Changes to an antibody Fv against D-fructose-6-phosphate amidotransferase

The target is D-fructose-6-phosphate amidotransferase from Pseudomonadota, possibly a single domain of it: MAAYVIAEVNVTEPKSYEEYRKLVPATLEKHGGRFLVRGGAVETKEGGWAPARIVVLEFSSMAQARNWYHSPEYQQALAIRLKTADSKVIFVEGA

The starting Fv, with its heavy chain (HC) and light chain (LC) each numbered sequentially: VH: EVKLQESGGGLVQPGGSLKLSCATSGFTFSNYFIYWVRQTPEKRLEWVAYIFGYVSLTYYPDTVKGRFTISRDNAKNTLYLQMSRLKSEDTAMYYCARSKRRNGLAYWGQGTTVTVSS VL: DIVLTQSPSSLSASLGDTITITCHASQNVYTAVSWYQQKPGNIPKLLIYKASNLQTGVPSRFSGSGSGTGFTLTISSLQPEDIATYYCQQDHLYTSTFGGGTKLEIK

Structure prediction before any mutation:
Amino acid sequence: MAAYVIAEVNVTEPKSYEEYRKLVPATLEKHGGRFLVRGGAVETKEGGWAPARIVVLEFSSMAQARNWYHSPEYQQALAIRLKTADSKVIFVEGA
Amino acid sequence: EVKLQESGGGLVQPGGSLKLSCATSGFTFSNYFIYWVRQTPEKRLEWVAYIFGYVSLTYYPDTVKGRFTISRDNAKNTLYLQMSRLKSEDTAMYYCARSKRRNGLAYWGQGTTVTVSS
Amino acid sequence: DIVLTQSPSSLSASLGDTITITCHASQNVYTAVSWYQQKPGNIPKLLIYKASNLQTGVPSRFSGSGSGTGFTLTISSLQPEDIATYYCQQDHLYTSTFGGGTKLEIK
Repeated sequence: MAAYVIAEVNVTEPKSYEEYRKLVPATLEKHGGRFLVRGGAVETKEGGWAPARIVVLEFSSMAQARNWYHSPEYQQALAIRLKTADSKVIFVEGA
Repeated sequence: EVKLQESGGGLVQPGGSLKLSCATSGFTFSNYFIYWVRQTPEKRLEWVAYIFGYVSLTYYPDTVKGRFTISRDNAKNTLYLQMSRLKSEDTAMYYCARSKRRNGLAYWGQGTTVTVSS
Repeated sequence: DIVLTQSPSSLSASLGDTITITCHASQNVYTAVSWYQQKPGNIPKLLIYKASNLQTGVPSRFSGSGSGTGFTLTISSLQPEDIATYYCQQDHLYTSTFGGGTKLEIK
């Protein structure tokens, strides 16, 4: 089953956050992940949920998503994201 | 409750080595930035290492790079600082400290004293 | 290296006063500055993180401000228990450095 990584991101340091964004594509390519949504326009429909930035990644399995997240190359990028944005991240198993 | 407790300090000659330990409880290592910070006899505070993430990413200032190594043992909930080629200017109280999530060192141990003297 | 220059190095004030301590960073650290209080014989205590956020349990007479390179800690209505040394710290990205400290005495 496919796996999805869904992130809600509020960027607090835009210039420094760009260093994170530059690193992420190579980490995804190495671990078979791809962007489905990368900060596209958001339209609120219900519940007052108005996130500033949404990212959705797809992997072929939960195991591949976990391997990516814990990899040395992604962990290096993650240290930057944690200092430059407030974010909420979940992993979701597909249908 | 988050707790940190340092040990392993003592008197050592210049050029010597010493390994400090920081026993931790109440949190998961991989989720936080964890530091060694020292306070000199002149009361200056200096970071000497920090560690982050599942793969134990490590960072050092130039003053100790190549001489100090931070590490951790997740099974024992223990952080370490291996110090080598010690100099008199390494004399300090050594603290381990943990970030809130990413900024601000909200939790500190009581410290362990390292004295480098002939 | 990012250098933090903290002023003044020492300060004497009266109870009830409002005082300010400044911290200047040699390069842009955005809001990645924290402030600590260290009372004699004690370990450092976090007061302010991310320039202006008050740590849980810290009295509201403490406040922080600034971004980029200039940062200020303000203590209003000075109390006897505020006798301490105060430190700023930056932790922007890969490094962390501390200011030289400000020793506060109360007349």

Every structure and every change in binding described here is a computed prediction rather than a measurement.

1. The first variant changes HC F to L at position 33, Y to S at 54 and V to T at 55, and ranks lower than the starting design. Originally, F33 in CDR-H1 rests against the target's helical residues A79, L82 and K83. In CDR-H2, Y54 lies against target H70 and Q75, with a backbone hydrogen bond to Q75, and V55 touches P72. The variant cannot be placed reliably, but losing aromatic and nonpolar surface is a plausible cause.

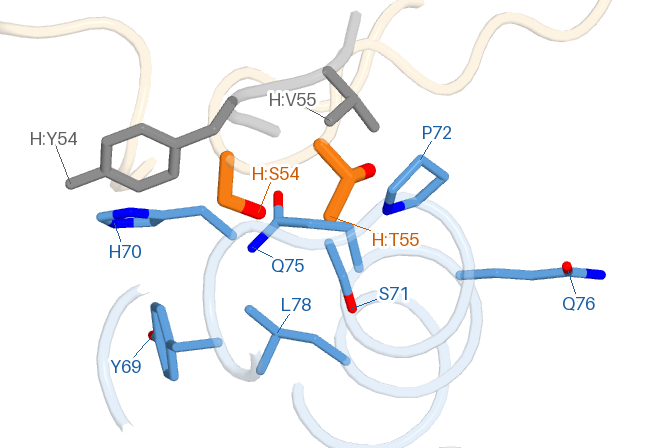
HC V55T and Y54S laid onto the earlier pose near target H70, P72 and Q75, with old side chains gray, new ones orange and target residues blue. The close-ups each come from a single predicted structure, whose polar contacts are dashed; only those that persist from model to model count as bonds in the text.

2. Changing HC Y to P at position 54 and LC L to G at 93 gives a predicted loss. LC L93, in CDR-L3, touches target S16 and makes a backbone hydrogen bond to K83. Glycine removes that side chain and loosens the loop, while proline restricts the backbone and lacks an amide hydrogen. Either could matter, though the new pose is too uncertain to tell.

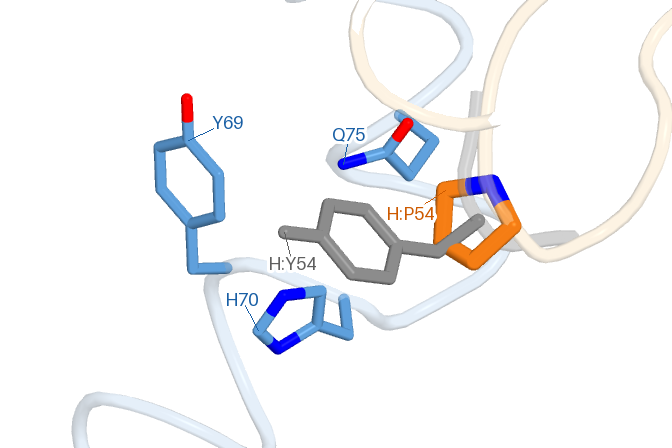
HC Y54P beside target Y69, H70 and Q75.

3. With HC F to V at position 33, HC F to W at 52 and LC Y to W at 30, the Fv is predicted to bind much more weakly. HC F52 sits against target L78, A79 and L82, sharing a hydrophobic patch with HC F33, while LC Y30 in CDR-L1 lies against target E13. No dependable pose emerges. Shrinking one phenylalanine and enlarging its neighbour may spoil their joint fit.

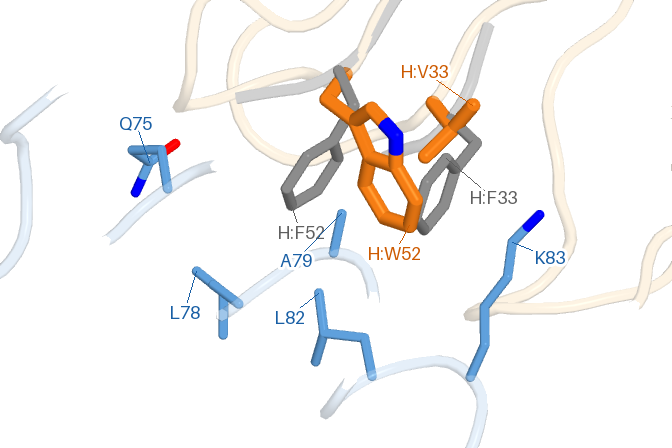
HC F52W and F33V laid onto the earlier pose near target L78, A79, L82 and K83.

4. HC F to L at position 52, HC Y to S at 54 and LC D to L at 91 are together expected to hurt. The changes remove the CDR-H2 rings facing target H70 to L82 and put a hydrophobic residue where LC D91 makes a backbone hydrogen bond to target K83. The complex is poorly defined, so lost aromatic packing is only a possible explanation.

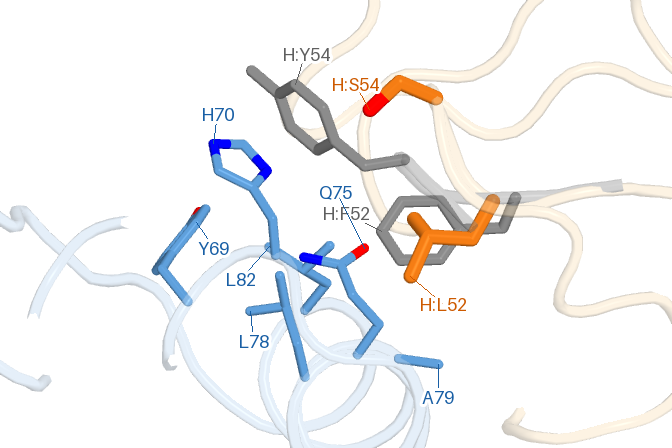
HC F52L and Y54S beside target H70, Q75, L78, A79 and L82.

5. Changing HC R to H at position 102 and LC Y to F at 94 yields a predicted gain. In CDR-H3, R102 touches target L82 and K83, hydrogen bonds to the L82 backbone and forms a salt bridge with D86. Histidine gives up that bridge but stays against L82 and makes a backbone hydrogen bond to K83. LC Y94 only grazes target I80, whereas F94 settles against A79 and I80, a nonpolar surface that may suit a ring without a hydroxyl. LC D91 also gains a salt bridge with target K83, while LC L93 leaves S16. Both changes are carried forward.

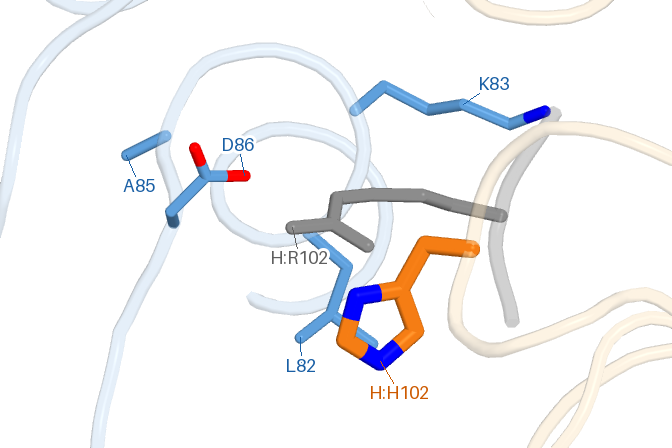
HC R102H beside target L82, K83 and D86.

6. The next variant changes HC Y to N at position 54, LC A to S at 32 and LC S to A at 96, and ranks below the best design so far. HC N54 keeps none of the tyrosine's contacts with target H70 and Q75, and HC H102 loses its hydrogen bond to K83. LC A32 just brushes target E13, and neither new LC residue engages the target steadily. The missing tyrosine is the likeliest cause.

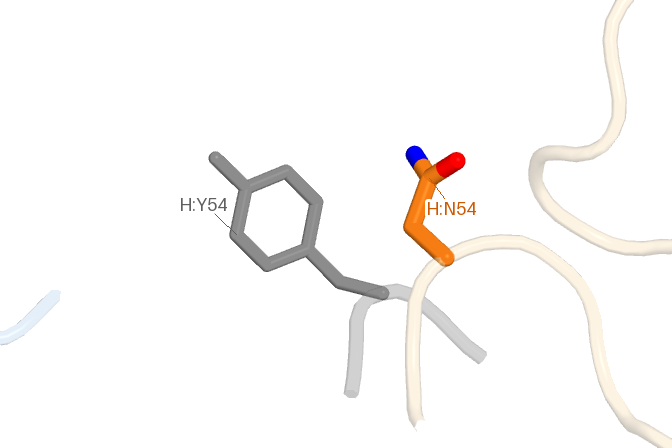
HC Y54N, with the old binder laid onto the new pose and no target residue near enough to draw.

7. HC N to K at position 31, HC N to K at 103 and LC A to S at 32 are predicted to stabilize the complex. HC N103 only skims target L82 and K83, but the longer, positive lysine forms a salt bridge with E13, lies along K83 and hydrogen bonds to its backbone. LC S32 now hydrogen bonds to target E13 too, while HC position 31 has no lasting contact before or after. LC L93 regains target S16, although the HC H102 hydrogen bond and LC D91 salt bridge to K83 disappear. Better pairing of the E13 carboxylate probably outweighs these losses, and all three changes are kept.

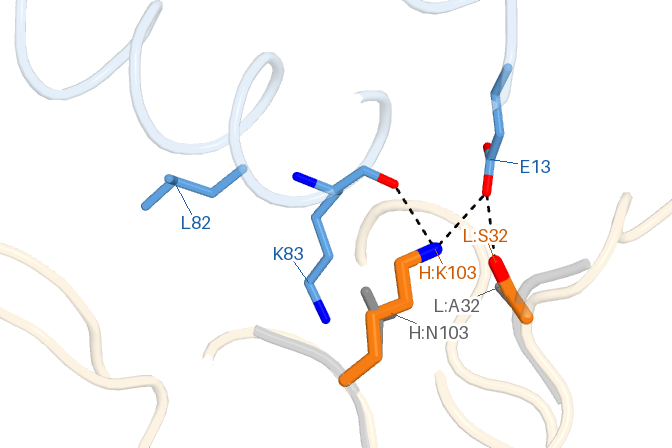
HC N103K and LC A32S beside target E13, L82 and K83.

8. A predicted loss follows from changing HC Y to Q at position 54 and LC S to D at 32. HC Q54 finds no stable partner. LC D32 hydrogen bonds to target S16 but puts a negative charge beside E13, where serine offered a hydrogen bond. The Fv moves: HC F52 leaves target L78 and A79, and HC V55 leaves P72, while HC L57 and Y59 pick up contacts along the helix. Both repulsion and the missing ring may contribute.

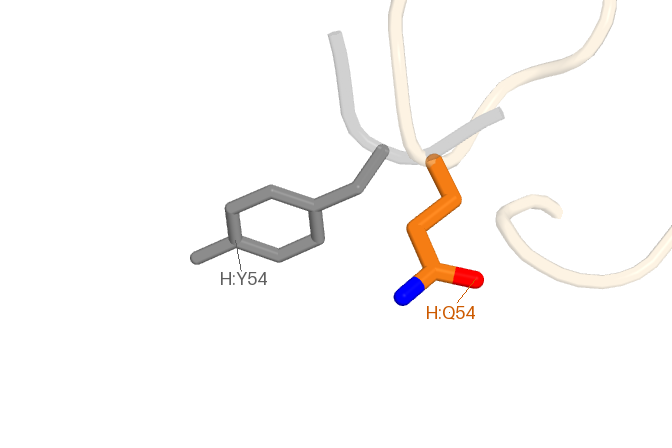
HC Y54Q, with the old binder laid onto the new pose and no target residue within drawing range.

9. Changing HC H to F at position 102, HC K to R at 103 and LC L to Y at 93 ranks far lower. The outgoing residues contact target L82, E13 with K83, and S16, respectively. Arginine preserves the charge but alters the hydrogen bonding geometry, and tyrosine may be too bulky beside S16. Without a trustworthy pose, neither idea can be confirmed.

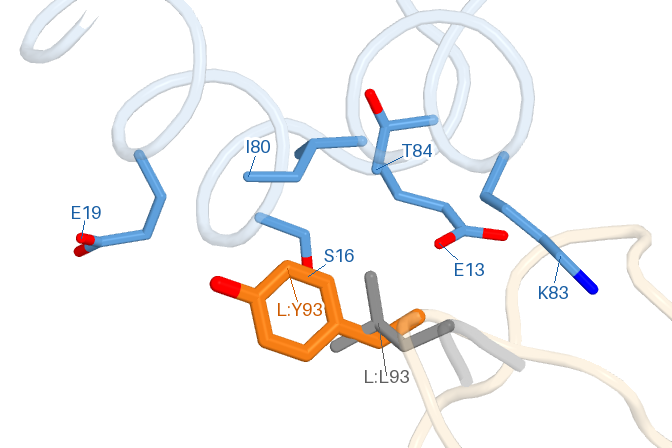
LC L93Y among target E13, S16, E19, I80, K83 and T84.

10. HC F to I at position 33, LC L to H at 93 and LC F to P at 94 produce a large predicted loss. They remove the rings lying against target L82 and K83 (HC F33) and against A79 and I80 (LC F94), and replace the leucine at S16. The variant's placement is unresolved, though proline could also distort CDR-L3.

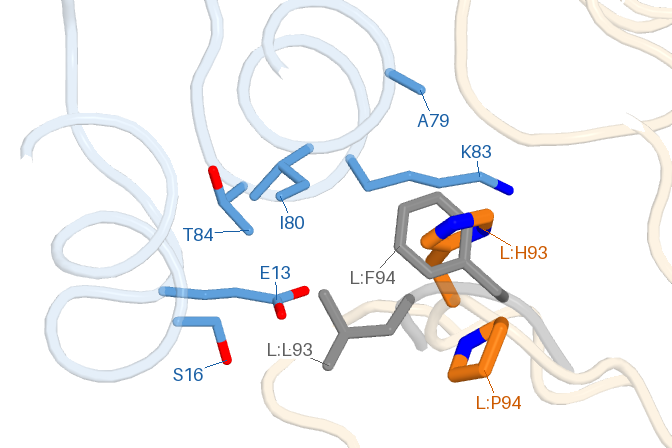
LC L93H and F94P laid onto the earlier pose near target S16, A79, I80 and K83.

11. A variant with HC F to Y at position 33, LC Y to L at 30 and LC F to L at 94 is predicted to bind far more weakly. HC position 33 gains a hydroxyl where it faces target L82 and K83. The LC loses one ring against target E13 and P14 and another against A79 and I80. No reliable structure shows which change matters.

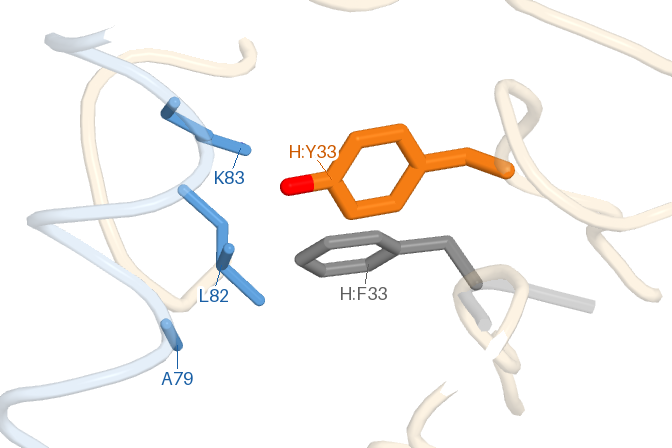
HC F33Y beside target A79, L82 and K83.

12. Changing HC H to F at position 102 and HC K to F at 103 is expected to hurt. F102 touches target L82 as histidine does. F103 still lies against target K83 but cannot make the salt bridge to E13 or the hydrogen bond to the K83 backbone, which probably accounts for the loss. HC F33, LC Y30 and LC F94 also lose touch with target L82, P14 and A79, respectively.

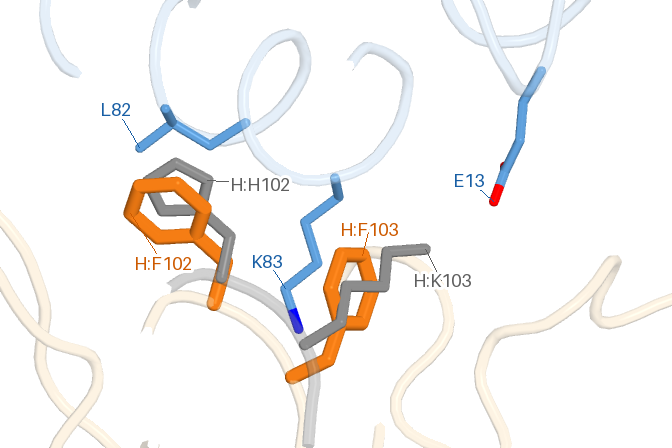
HC K103F and H102F beside target E13, L82 and K83.

13. HC L to T at position 57 with LC F to L at 94 is predicted to destabilize the complex greatly. In CDR-H2, T57 trades leucine's contact with target Q76 for a hydrogen bond to Q75, and LC L94 touches Q76 instead of A79 and I80. The Fv repositions, drawing HC F52 off target L78 and A79 and HC Y54 off H70. New contacts, including a salt bridge from HC R101 to target D86, apparently cannot make up for that lost aromatic packing.

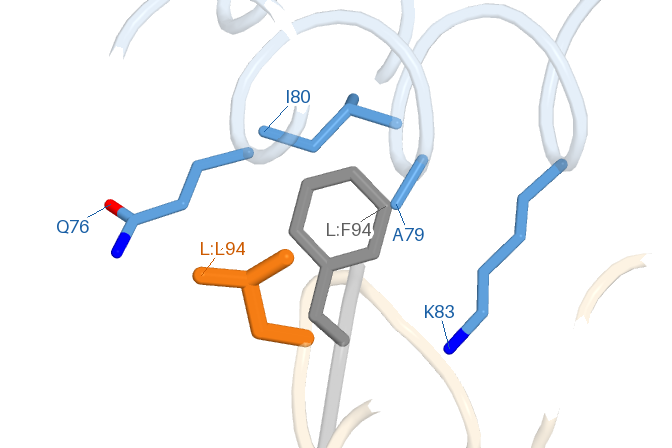
LC F94L near target Q76, A79, I80 and K83, with the old binder laid onto the new pose.

14. With LC Y to V at position 30 and LC L to F at 93, the design ranks much lower. Valine is probably too short to cover target E13 and P14 as tyrosine does, and phenylalanine puts another ring at the position facing S16. The predicted pose is too unsure to separate these effects.

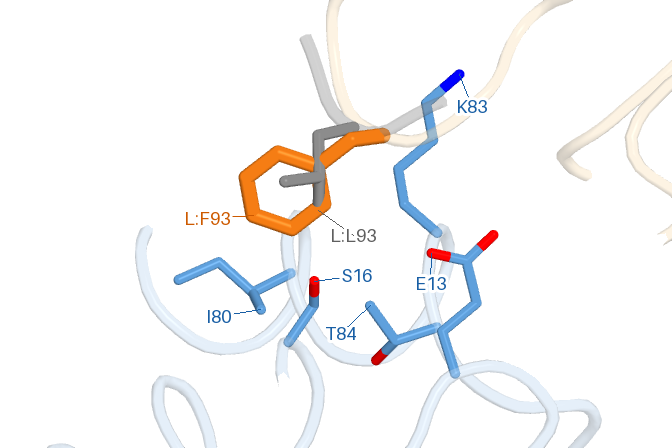
LC L93F among target E13, S16, I80, K83 and T84.

15. Changing HC H to F at position 102, LC L to N at 93 and LC F to L at 94 is predicted to make the Fv bind more tightly. HC F102 retains the contact with target L82 and adds a backbone hydrogen bond to K83. LC N93 still touches target S16 and adds a backbone hydrogen bond to E13, while LC L94 keeps A79 but not I80. HC L57 gains contact with target Q75, and LC H92 with E13. A compact polar residue at LC 93 may suit these polar surroundings, but it is not tested alone. HC F102 and LC L94 both appear in earlier losses, so their value may depend on context. All three changes are carried forward.

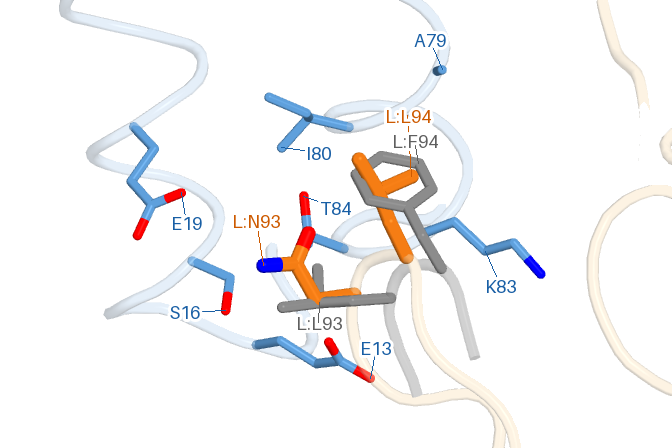
LC L93N and F94L beside target E13, S16, A79 and I80.

16. HC Y to E at position 54, LC Y to R at 30 and LC K to S at 50 bring a large predicted loss. The tyrosines against target H70 and Q75 and against E13 and P14 give way to flexible, charged side chains. Serine cannot replace the salt bridge from LC K50, in CDR-L2, to target D86. Any of these may contribute, as no credible pose results.

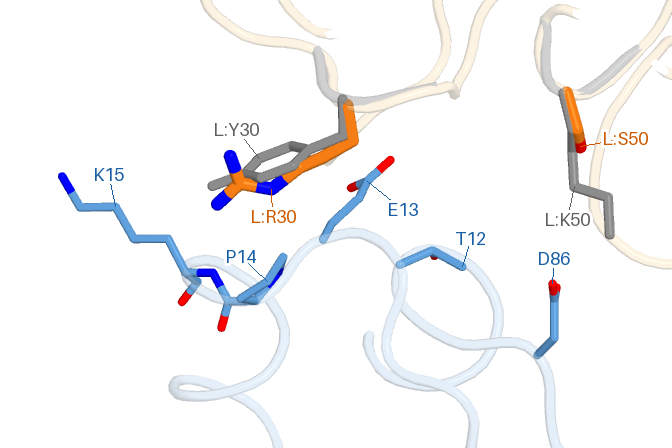
LC Y30R and K50S laid onto the earlier pose near target E13, P14 and D86.

17. The variant with HC T to K at position 58, HC F to R at 102 and LC N to L at 93 ranks far below the best design so far. HC T58 has no persistent target contact. The other changes restore starting residues in place of HC F102, at target L82 and K83, and LC N93, at E13 and S16. The uncertain pose leaves the cause open, although arginine beside HC K103 could crowd positive charge near target K83.

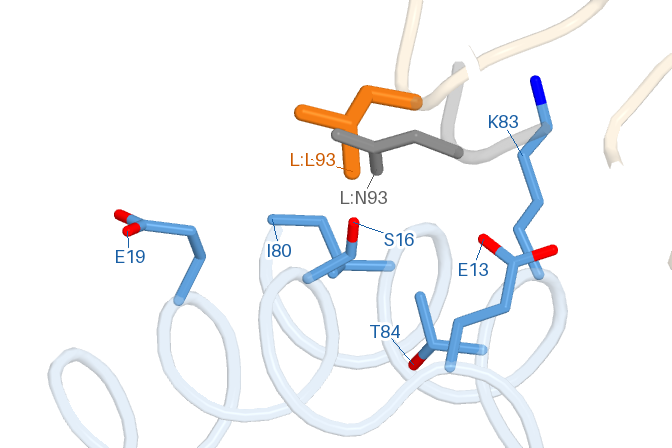
LC N93L among target E13, S16, E19, I80, K83 and T84.

18. Changing HC K to F at position 103 and LC H to R at 92 is predicted to destabilize the complex. HC F103 rests against target L82 and K83 but forfeits lysine's polar bonds. LC R92 drops histidine's hydrogen bond to target E13, instead touching K83 and bonding to T12 and the A85 backbone. The Fv settles differently, gaining contacts at target Q76 and I80, while HC F33 leaves L82, HC F52 leaves L78 and HC Y35 loses a hydrogen bond to K83. As in variant 12, stripping partners from target E13 seems costly.

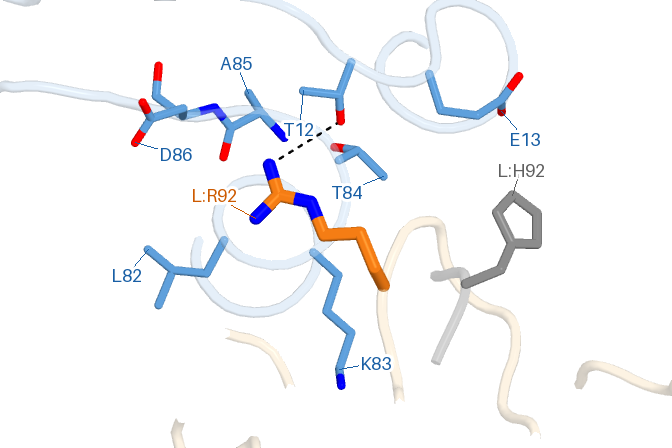
LC H92R beside target T12, E13, K83 and A85.

The best design overall is variant 15, which carries HC K31, F102 and K103 and LC S32, N93 and L94. It ranks far higher than the start, and its interface is predicted with moderate confidence.

Its sequence: VH: EVKLQESGGGLVQPGGSLKLSCATSGFTFSKYFIYWVRQTPEKRLEWVAYIFGYVSLTYYPDTVKGRFTISRDNAKNTLYLQMSRLKSEDTAMYYCARSKRFKGLAYWGQGTTVTVSS VL: DIVLTQSPSSLSASLGDTITITCHASQNVYTSVSWYQQKPGNIPKLLIYKASNLQTGVPSRFSGSGSGTGFTLTISSLQPEDIATYYCQQDHNLTSTFGGGTKLEIK

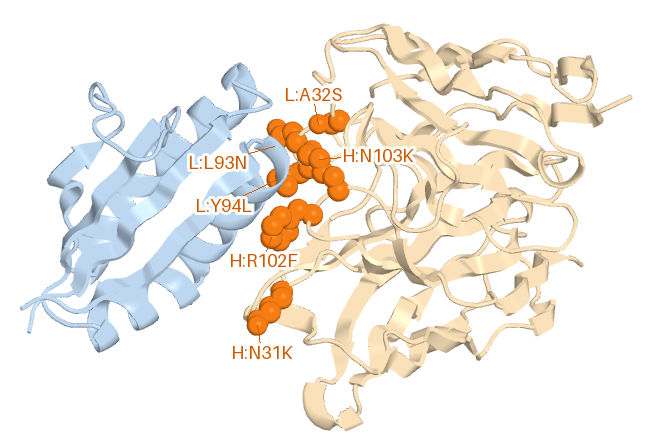
The whole final complex, with the target pale blue, the binder pale orange and side chains that differ from the start as orange spheres.

The predictions favor a binder that covers the target's helical surface from H70 to K83 with aromatic and nonpolar side chains. HC F33, F52 and F102 gather around target L82, HC Y54 lies against H70 and Q75, and HC V55, HC L57 and LC L94 fill in at P72, Q76 and A79. Beside this surface, they favor polar partners: HC K103, LC S32, LC H92 and the LC N93 backbone for target E13, with LC Y30 lying against it. HC Y35, F102 and K103 hydrogen bond to target K83, and LC K50 supplies a positive charge for D86.

The predictions disfavor replacing HC F33, F52 or Y54 or LC Y30, even with another aromatic where that is tried. They also disfavor a ring at HC 103 or LC 93 and an acidic residue beside target E13. Because every variant combines changes, these preferences are inferred from recurring patterns and modelled contacts, and none is established for a single position alone.